# Redesigning a nanobody against Bartonella superoxide dismutase

The target is superoxide dismutase [Cu-Zn] from Bartonella.

Target sequence: MKRCMSVLALSLPLTAFALSPAAFAASGEKTSSQSPQSLSVEIYRATENGLGHQMGNVTITESPYGLVFTPDLKELKPGLYGFHVHTNPDCGLISRNGKFEIAGRAGGHLDPKETNQHSTPWDDNGHLGDLPPLYVDENGNATLPVLAPKLKKLSDVRGHSLMVHAGHDNYSDHPEPFGGGGARFGCGVIR

Starting nanobody, numbered sequentially along the chain: EVQLAESGGGLVEPGGSLRLSCAASGRISDINQLGWGRQAPGKQRELVATINSEGIANYVDSVKGRFTISRDNAKNTVYLQMNSLKPEDTAVYYCNAFRLAFGTLEPVSWGQGTQVTVSS

This is the structural model for those sequences.
Amino acid sequence: MKRCMSVLALSLPLTAFALSPAAFAASGEKTSSQSPQSLSVEIYRATENGLGHQMGNVTITESPYGLVFTPDLKELKPGLYGFHVHTNPDCGLISRNGKFEIAGRAGGHLDPKETNQHSTPWDDNGHLGDLPPLYVDENGNATLPVLAPKLKKLSDVRGHSLMVHAGHDNYSDHPEPFGGGGARFGCGVIR
Amino acid sequence: EVQLAESGGGLVEPGGSLRLSCAASGRISDINQLGWGRQAPGKQRELVATINSEGIANYVDSVKGRFTISRDNAKNTVYLQMNSLKPEDTAVYYCNAFRLAFGTLEPVSWGQGTQVTVSS
Repeated sequence: MKRCMSVLALSLPLTAFALSPAAFAASGEKTSSQSPQSLSVEIYRATENGLGHQMGNVTITESPYGLVFTPDLKELKPGLYGFHVHTNPDCGLISRNGKFEIAGRAGGHLDPKETNQHSTPWDDNGHLGDLPPLYVDENGNATLPVLAPKLKKLSDVRGHSLMVHAGHDNYSDHPEPFGGGGARFGCGVIR
Repeated sequence: EVQLAESGGGLVEPGGSLRLSCAASGRISDINQLGWGRQAPGKQRELVATINSEGIANYVDSVKGRFTISRDNAKNTVYLQMNSLKPEDTAVYYCNAFRLAFGTLEPVSWGQGTQVTVSS
């Protein structure tokens, strides 16, 4: 007759599995779109007191046709606003000729070739930083993307600043310099 | 029209401190900011600092961290606390009134000045 001896000396090599697969599965963050193919630039109101409140963001992405700047800015008056990459990653005031200039530490439009000319975004003889103007709709929102065909990679704009001007941009230094954009209204550092 | 009267200048050794005062009177409500400028011998007048009625200040780089501007609205008085003074800070210091025009703070009124001398 049998004595069934369950020799279940299965002491448990399996408990060593304590490495929860969930701990590794928690790293499924790789699907996030933190792709190096985009930059988000926070745009702040440029004031006589330095940067004020945040106006929103501009997202910069690469495309086969150049960099695309997609604004998400709010509470602006309807119209066209001059929009440029400026040389320095600093939106502070600068002292010049006995005056403080709002967002003056940003410097001029990005112009590494020293063309010294404001022009269309597709003219190689104009500032590299000259962009199409931003459109602000009747609800005070800027959401329409613009394309800058002379800027090819995000690295072309990283370490500079992004400027929204109070006036428009006619792509010319006439009748007023720099397209007639005038005063610096919004500024953000491109990190 | 704004009248500005500076005081508190003097002679100080390098590393020392000095506090300037500026009494403002007249049509102060027409002014965006008050502040200080200076003119060293043989140099152009330069801005030093500004302050608005809410106490928000701007400084030029050469004085940042060493100078502090403050304002007493009840007395219409602006102060410049100058610490860690250097021979390069030797100048006539002017109190200024500033107006915002076309994206710049422009000085539109200033006082007679007070001499600050930092002797080596």

Everything said here about binding comes from computed structure models, not from laboratory measurement.

## N52L

What happens when N52, in CDR2 of the starting nanobody (the first template), becomes leucine?

The design is a poorer predicted binder, so the template keeps N52. In the template, N52 hydrogen-bonds to the target's N49. The model does not settle on a reliable position for L52, so its new contacts cannot be read. A likely reason is that a bulky, nonpolar side chain suits the space beside polar N49 badly.

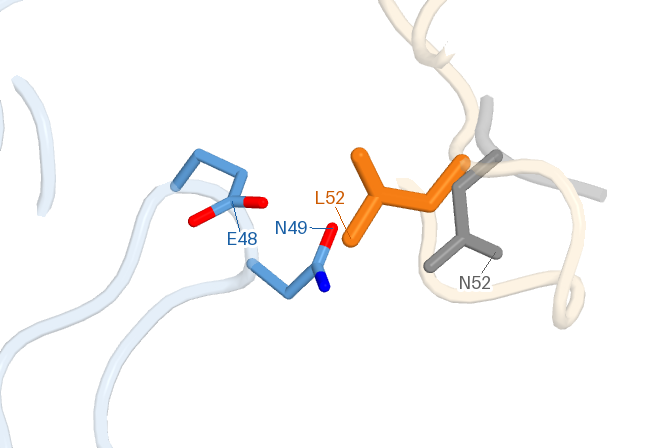
N52L near target residues E48 and N49, with the variant laid onto the earlier design's pose: old side chain gray, new one orange, target residues blue. Only one of the repeated predictions is pictured each time, with dashes for its possible hydrogen bonds; only those that persist from model to model count as bonds in the text.

## P107Q

Does glutamine work in place of P107, near the end of CDR3?

This replacement is predicted to be harmful, and P107 stays. The proline makes only slight contact with the target's G98, and the placement of Q107 is too uncertain to compare with it. Proline is compact and nonpolar, while glutamine is longer and polar, which may be a worse match here. With so little contact to begin with, that remains a tentative reading.

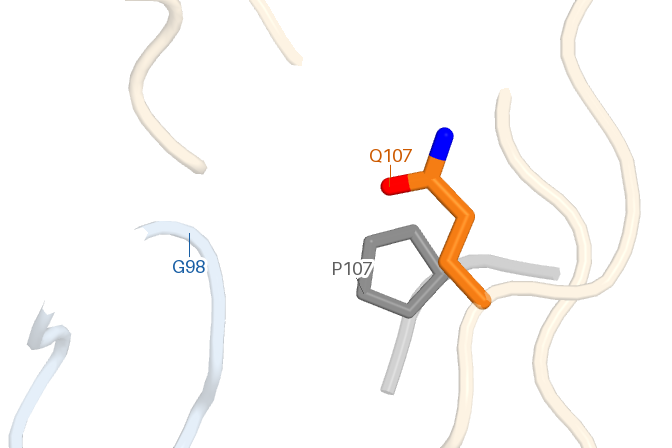
P107Q near target residue G98, with the variant laid onto the earlier design's pose.

## L105D

What if L105, in CDR3, gives way to aspartate?

The modelled interaction gets weaker, and the template is unchanged. L105 rests against the target's E48 and F100, and its backbone also hydrogen-bonds with the backbone of F100. No dependable position emerges for D105. The probable problem is charge: aspartate swaps a nonpolar side chain for a negative one, close to the target's negative E48.

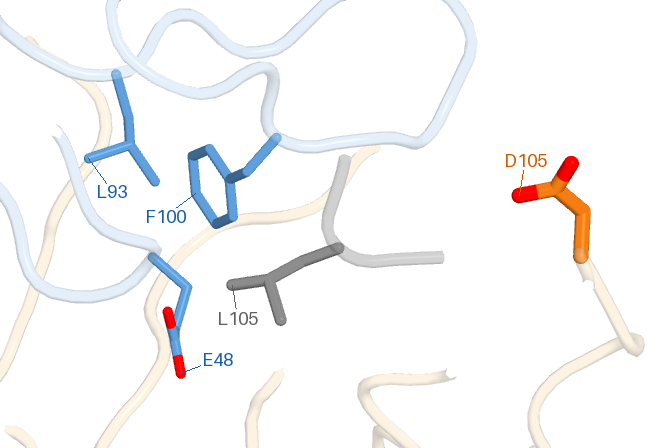
L105D near target residues E48, L93 and F100, with the variant laid onto the earlier design's pose.

## F102L

Can the aromatic F102, in CDR3, be exchanged for the smaller leucine?

Yes: this is a better predicted binder, and L102 is carried forward in the template. The contacts explain little of the gain. Both F102 and L102 only graze the target's A183. Elsewhere, the binder's framework residue V60 now also touches the target's S95. Leucine's smaller size may let the surrounding loop settle more easily, but that is an inference.

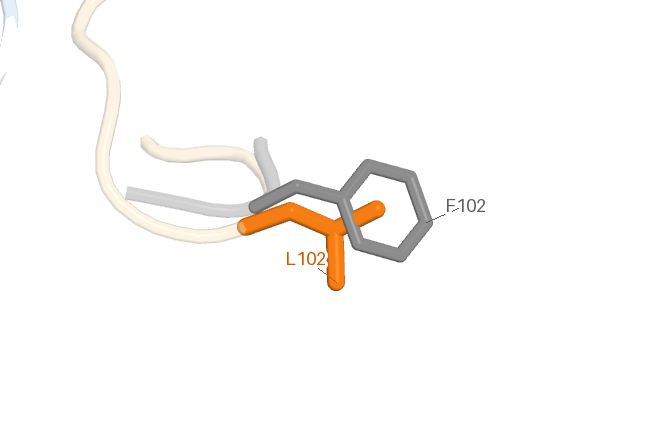
F102L, with no target residue close enough to be drawn.

## Q33R and N52S

With L102 in place, how does the template respond to two replacements at once, Q33R in CDR1 and N52S in CDR2?

It becomes a much poorer predicted binder, so both are dropped. Q33 and N52 each hydrogen-bond to the target's N49, and neither R33 nor S52 is placed with confidence. Arginine is larger than glutamine and positively charged, which could disturb this spot, but the pair alone cannot show which replacement does the damage.

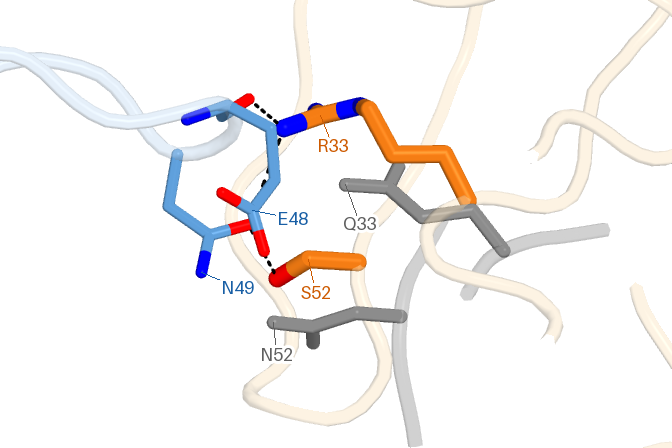
Q33R and N52S near target residues E48 and N49.

## Q33R

And if Q33R is made by itself, with N52 left alone?

The replacement is predicted to be very harmful, and the template keeps Q33. The hydrogen bond from Q33 to the target's N49 has no readable successor, because R33 has no trustworthy position. Arginine can form hydrogen bonds too, so its bulk and charge are the likelier obstacles. This design shows that Q33R is enough to cause a large predicted loss without N52S.

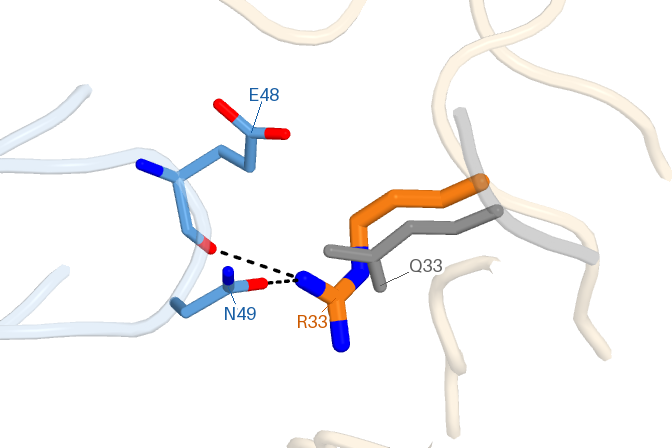
Q33R near target residues E48 and N49.

## I31V and Q33R

Does a slightly smaller neighbor, I31V, make R33 acceptable in CDR1?

No, the modelled interaction is again far weaker, and neither replacement is kept. I31 has no lasting contact with the target, while Q33 hydrogen-bonds to the target's N49. Both new side chains are modelled without certainty. The result fits the harm already predicted for Q33R alone; what I31V contributes cannot be separated out.

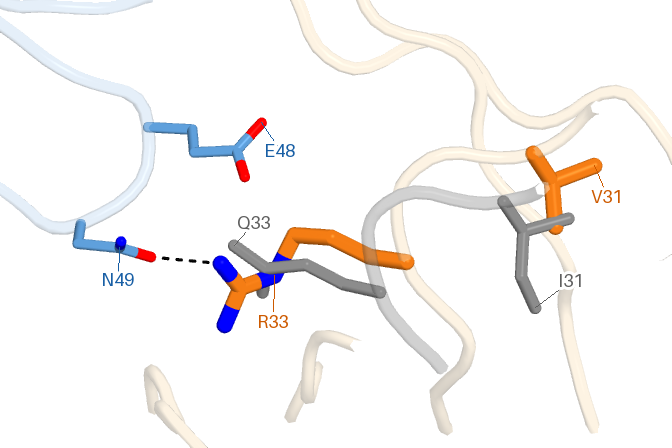
Q33R and I31V near target residues E48 and N49.

## N52S and P107S

What if small, polar serines replace both N52 in CDR2 and P107 in CDR3?

The design is a far poorer predicted binder, and the template stays as it was. N52 hydrogen-bonds to the target's N49, and P107 lightly touches the target's G98. The model leaves both serines poorly defined. Losing the nonpolar proline may matter, as it may have with P107Q, but this pair does not assign the blame.

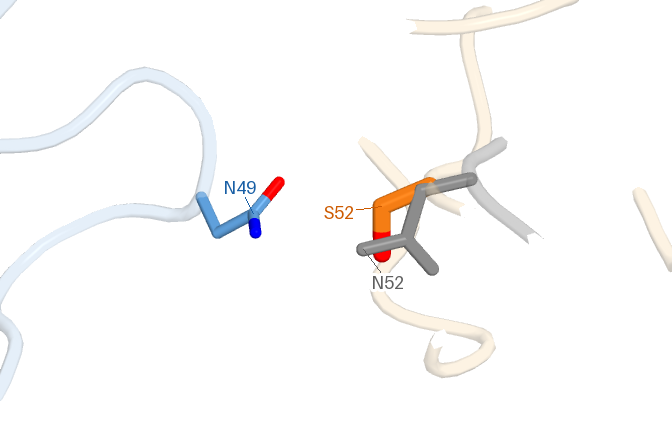
N52S near target residue N49.

## N32K and T104F

How does the template take a positive charge at position 32 in CDR1 together with an aromatic ring at position 104 in CDR3?

Badly: the pair is predicted to be strongly harmful, and it is not kept. N32 only brushes the target's E48, whereas T104 lies against the target's K99 and E101. Neither new side chain has a secure position. A large, nonpolar phenylalanine may sit poorly between two charged residues, though the share due to N32K is unknown.

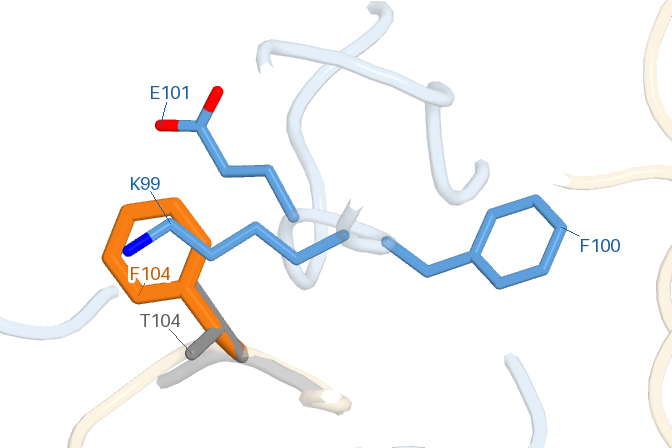
T104F near target residues K99, F100 and E101.

## A101I

Would a larger nonpolar side chain serve better at A101, in CDR3?

It is a poorer predicted binder, so A101 remains. Neither A101 nor I101 has a steady contact with the target, so nothing at the position itself accounts for the result. The visible change is nearby, where the binder's T104 no longer touches the target's E101. The added bulk may shift the loop.

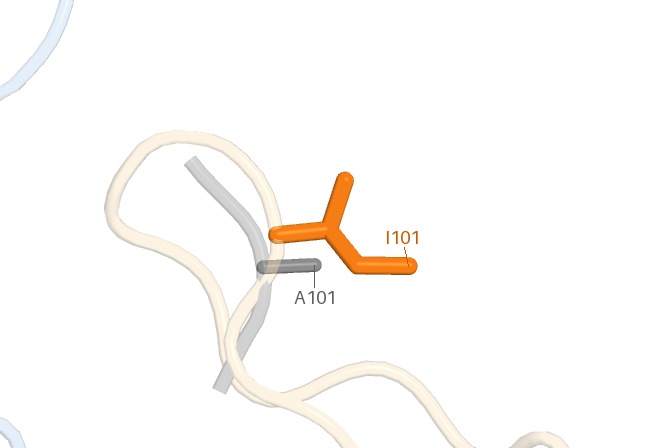
A101I, with no target residue close enough to be drawn.

## L105Y and P107Y

Can two tyrosines take over from L105 and P107 in CDR3?

The modelled interaction becomes much weaker, and both original residues stay. L105 covers part of the target's E48 and F100 and pairs with F100 through its backbone; P107 slightly touches the target's G98. Neither tyrosine can be positioned reliably. Two bulky aromatic rings may crowd the loop, but their separate effects are not known.

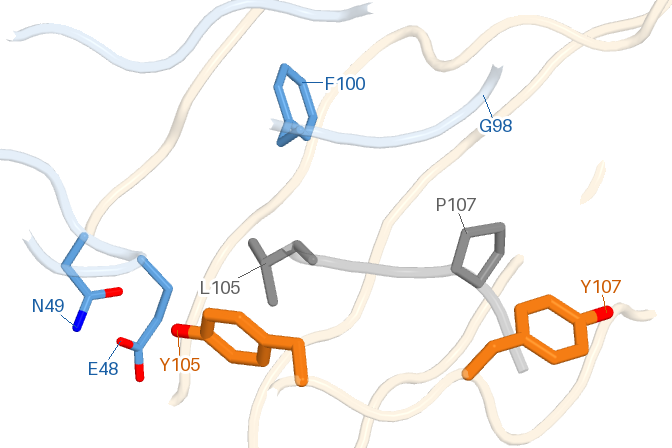
L105Y and P107Y near target residues E48, N49, G98 and F100, with the variant laid onto the earlier design's pose.

## N52S

What does N52S do on its own?

It is predicted to be harmless: the design comes out about level with the template, which still keeps N52. The hydrogen bond to the target's N49 disappears, and S52 merely grazes that residue. That bond therefore seems dispensable in the model. Serine is small and polar, which may explain why it is tolerated better than leucine was.

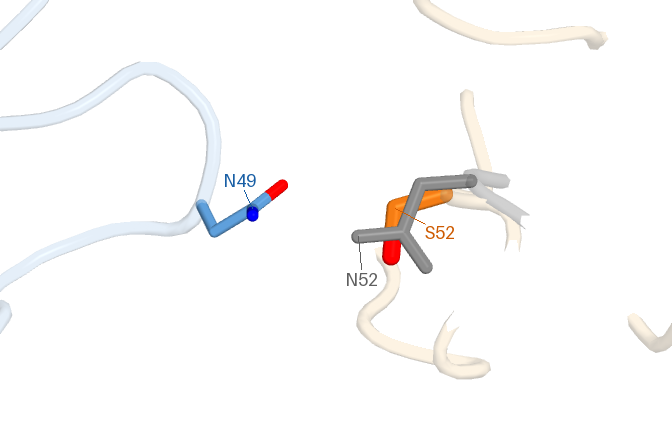
N52S near target residue N49.

## E106R

What follows from reversing the charge at E106, in CDR3?

The replacement is predicted to be very harmful, and E106 is retained. The glutamate lies against the target's K99 and forms a salt bridge with it. R106 has no well-defined position, but the chemistry suggests a reason: a positive side chain would face positive K99, turning attraction into repulsion.

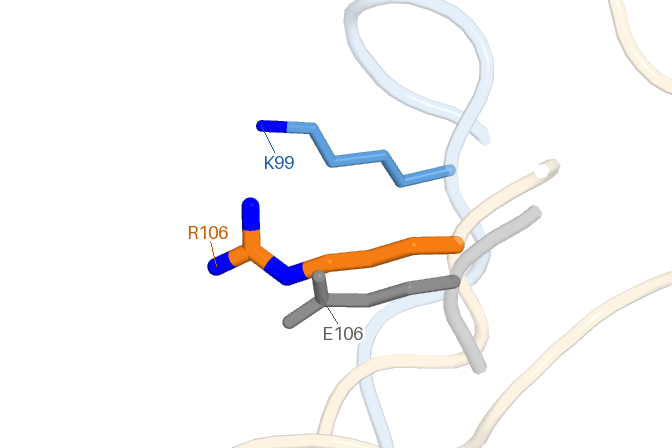
E106R near target residue K99.

## N32D and N52S

If N52S is combined with N32D, a negative charge in CDR1, what changes?

The pair is a better predicted binder, and both replacements join L102 in the template. The contacts do not explain why. N32 lightly touched the target's E48, and D32 has no steady contact; S52 only skims N49, where N52 had a hydrogen bond. Since N52S alone made little difference, N32D or the combination may be responsible, but N32D is not modelled alone.

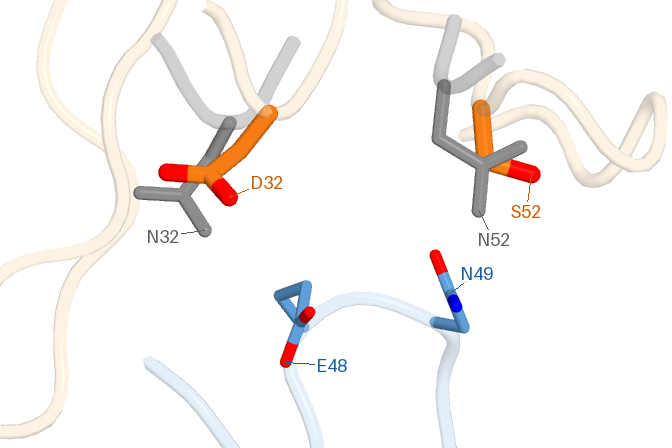
N52S and N32D near target residues E48 and N49.

## T50M

Can methionine improve on T50, in CDR2?

Yes, this is a far better predicted binder, and M50 is adopted. Both T50 and M50 lie against the target's F100, but methionine is larger and less polar, which probably suits that aromatic surface better. The gain comes despite losses elsewhere: V60 leaves F100, and E106 gives up its salt bridge with the target's K99.

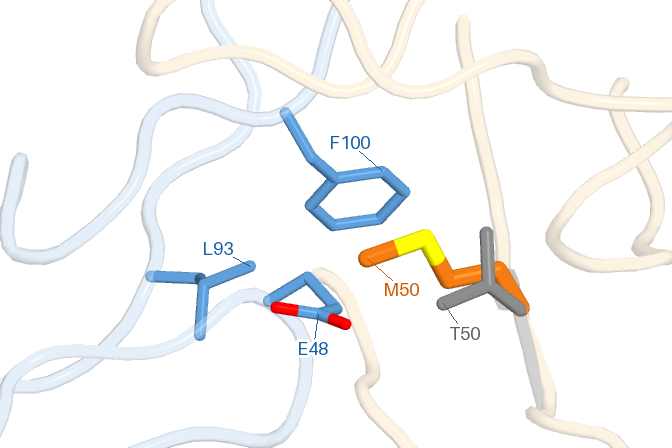
T50M near target residues E48, L93 and F100.

## The final design

Which design leads overall?

The last template does, carrying F102L, N32D, N52S and T50M. It is a far better predicted binder than the starting nanobody.

Final sequence: EVQLAESGGGLVEPGGSLRLSCAASGRISDIDQLGWGRQAPGKQRELVAMISSEGIANYVDSVKGRFTISRDNAKNTVYLQMNSLKPEDTAVYYCNAFRLALGTLEPVSWGQGTQVTVSS

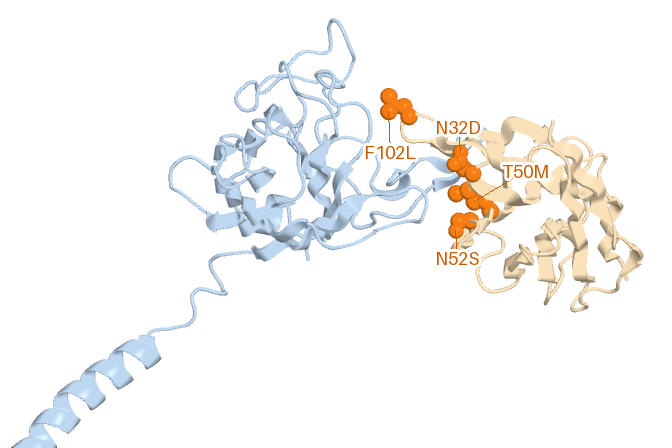
The whole final complex, with the target pale blue, the binder pale orange, and the side chains that differ from the start shown as orange spheres.

## What this target wants from a binder

Which positions carry the modelled interface, and what does each need?

The predictions favor a nonpolar surface around the target's F100. Binder residues L47, M50 and F98 all rest against it, and the larger, greasier side chain at 50 is the clearest gain. At 105, leucine is favored over aspartate; tyrosine was modelled there only alongside P107Y.

Near the target's N49, the predictions favor keeping Q33 and avoiding arginine there. Position 52 accepts asparagine or serine, but not leucine. D32 is worth keeping with S52, though its own effect is unproven.

Charge matters at the edges. D61 forms a salt bridge with the target's R105, and E106 stays against K99 even without its salt bridge, so a positive side chain at 106 is best avoided. The binder's K64 sits near R105 with the same charge, a possible weakness that no design examined.

In CDR3, the predictions favor L102 over phenylalanine, A101 over isoleucine, and P107 over glutamine. The cases against serine or tyrosine at 107, and against phenylalanine at 104, are less certain because those replacements came in pairs.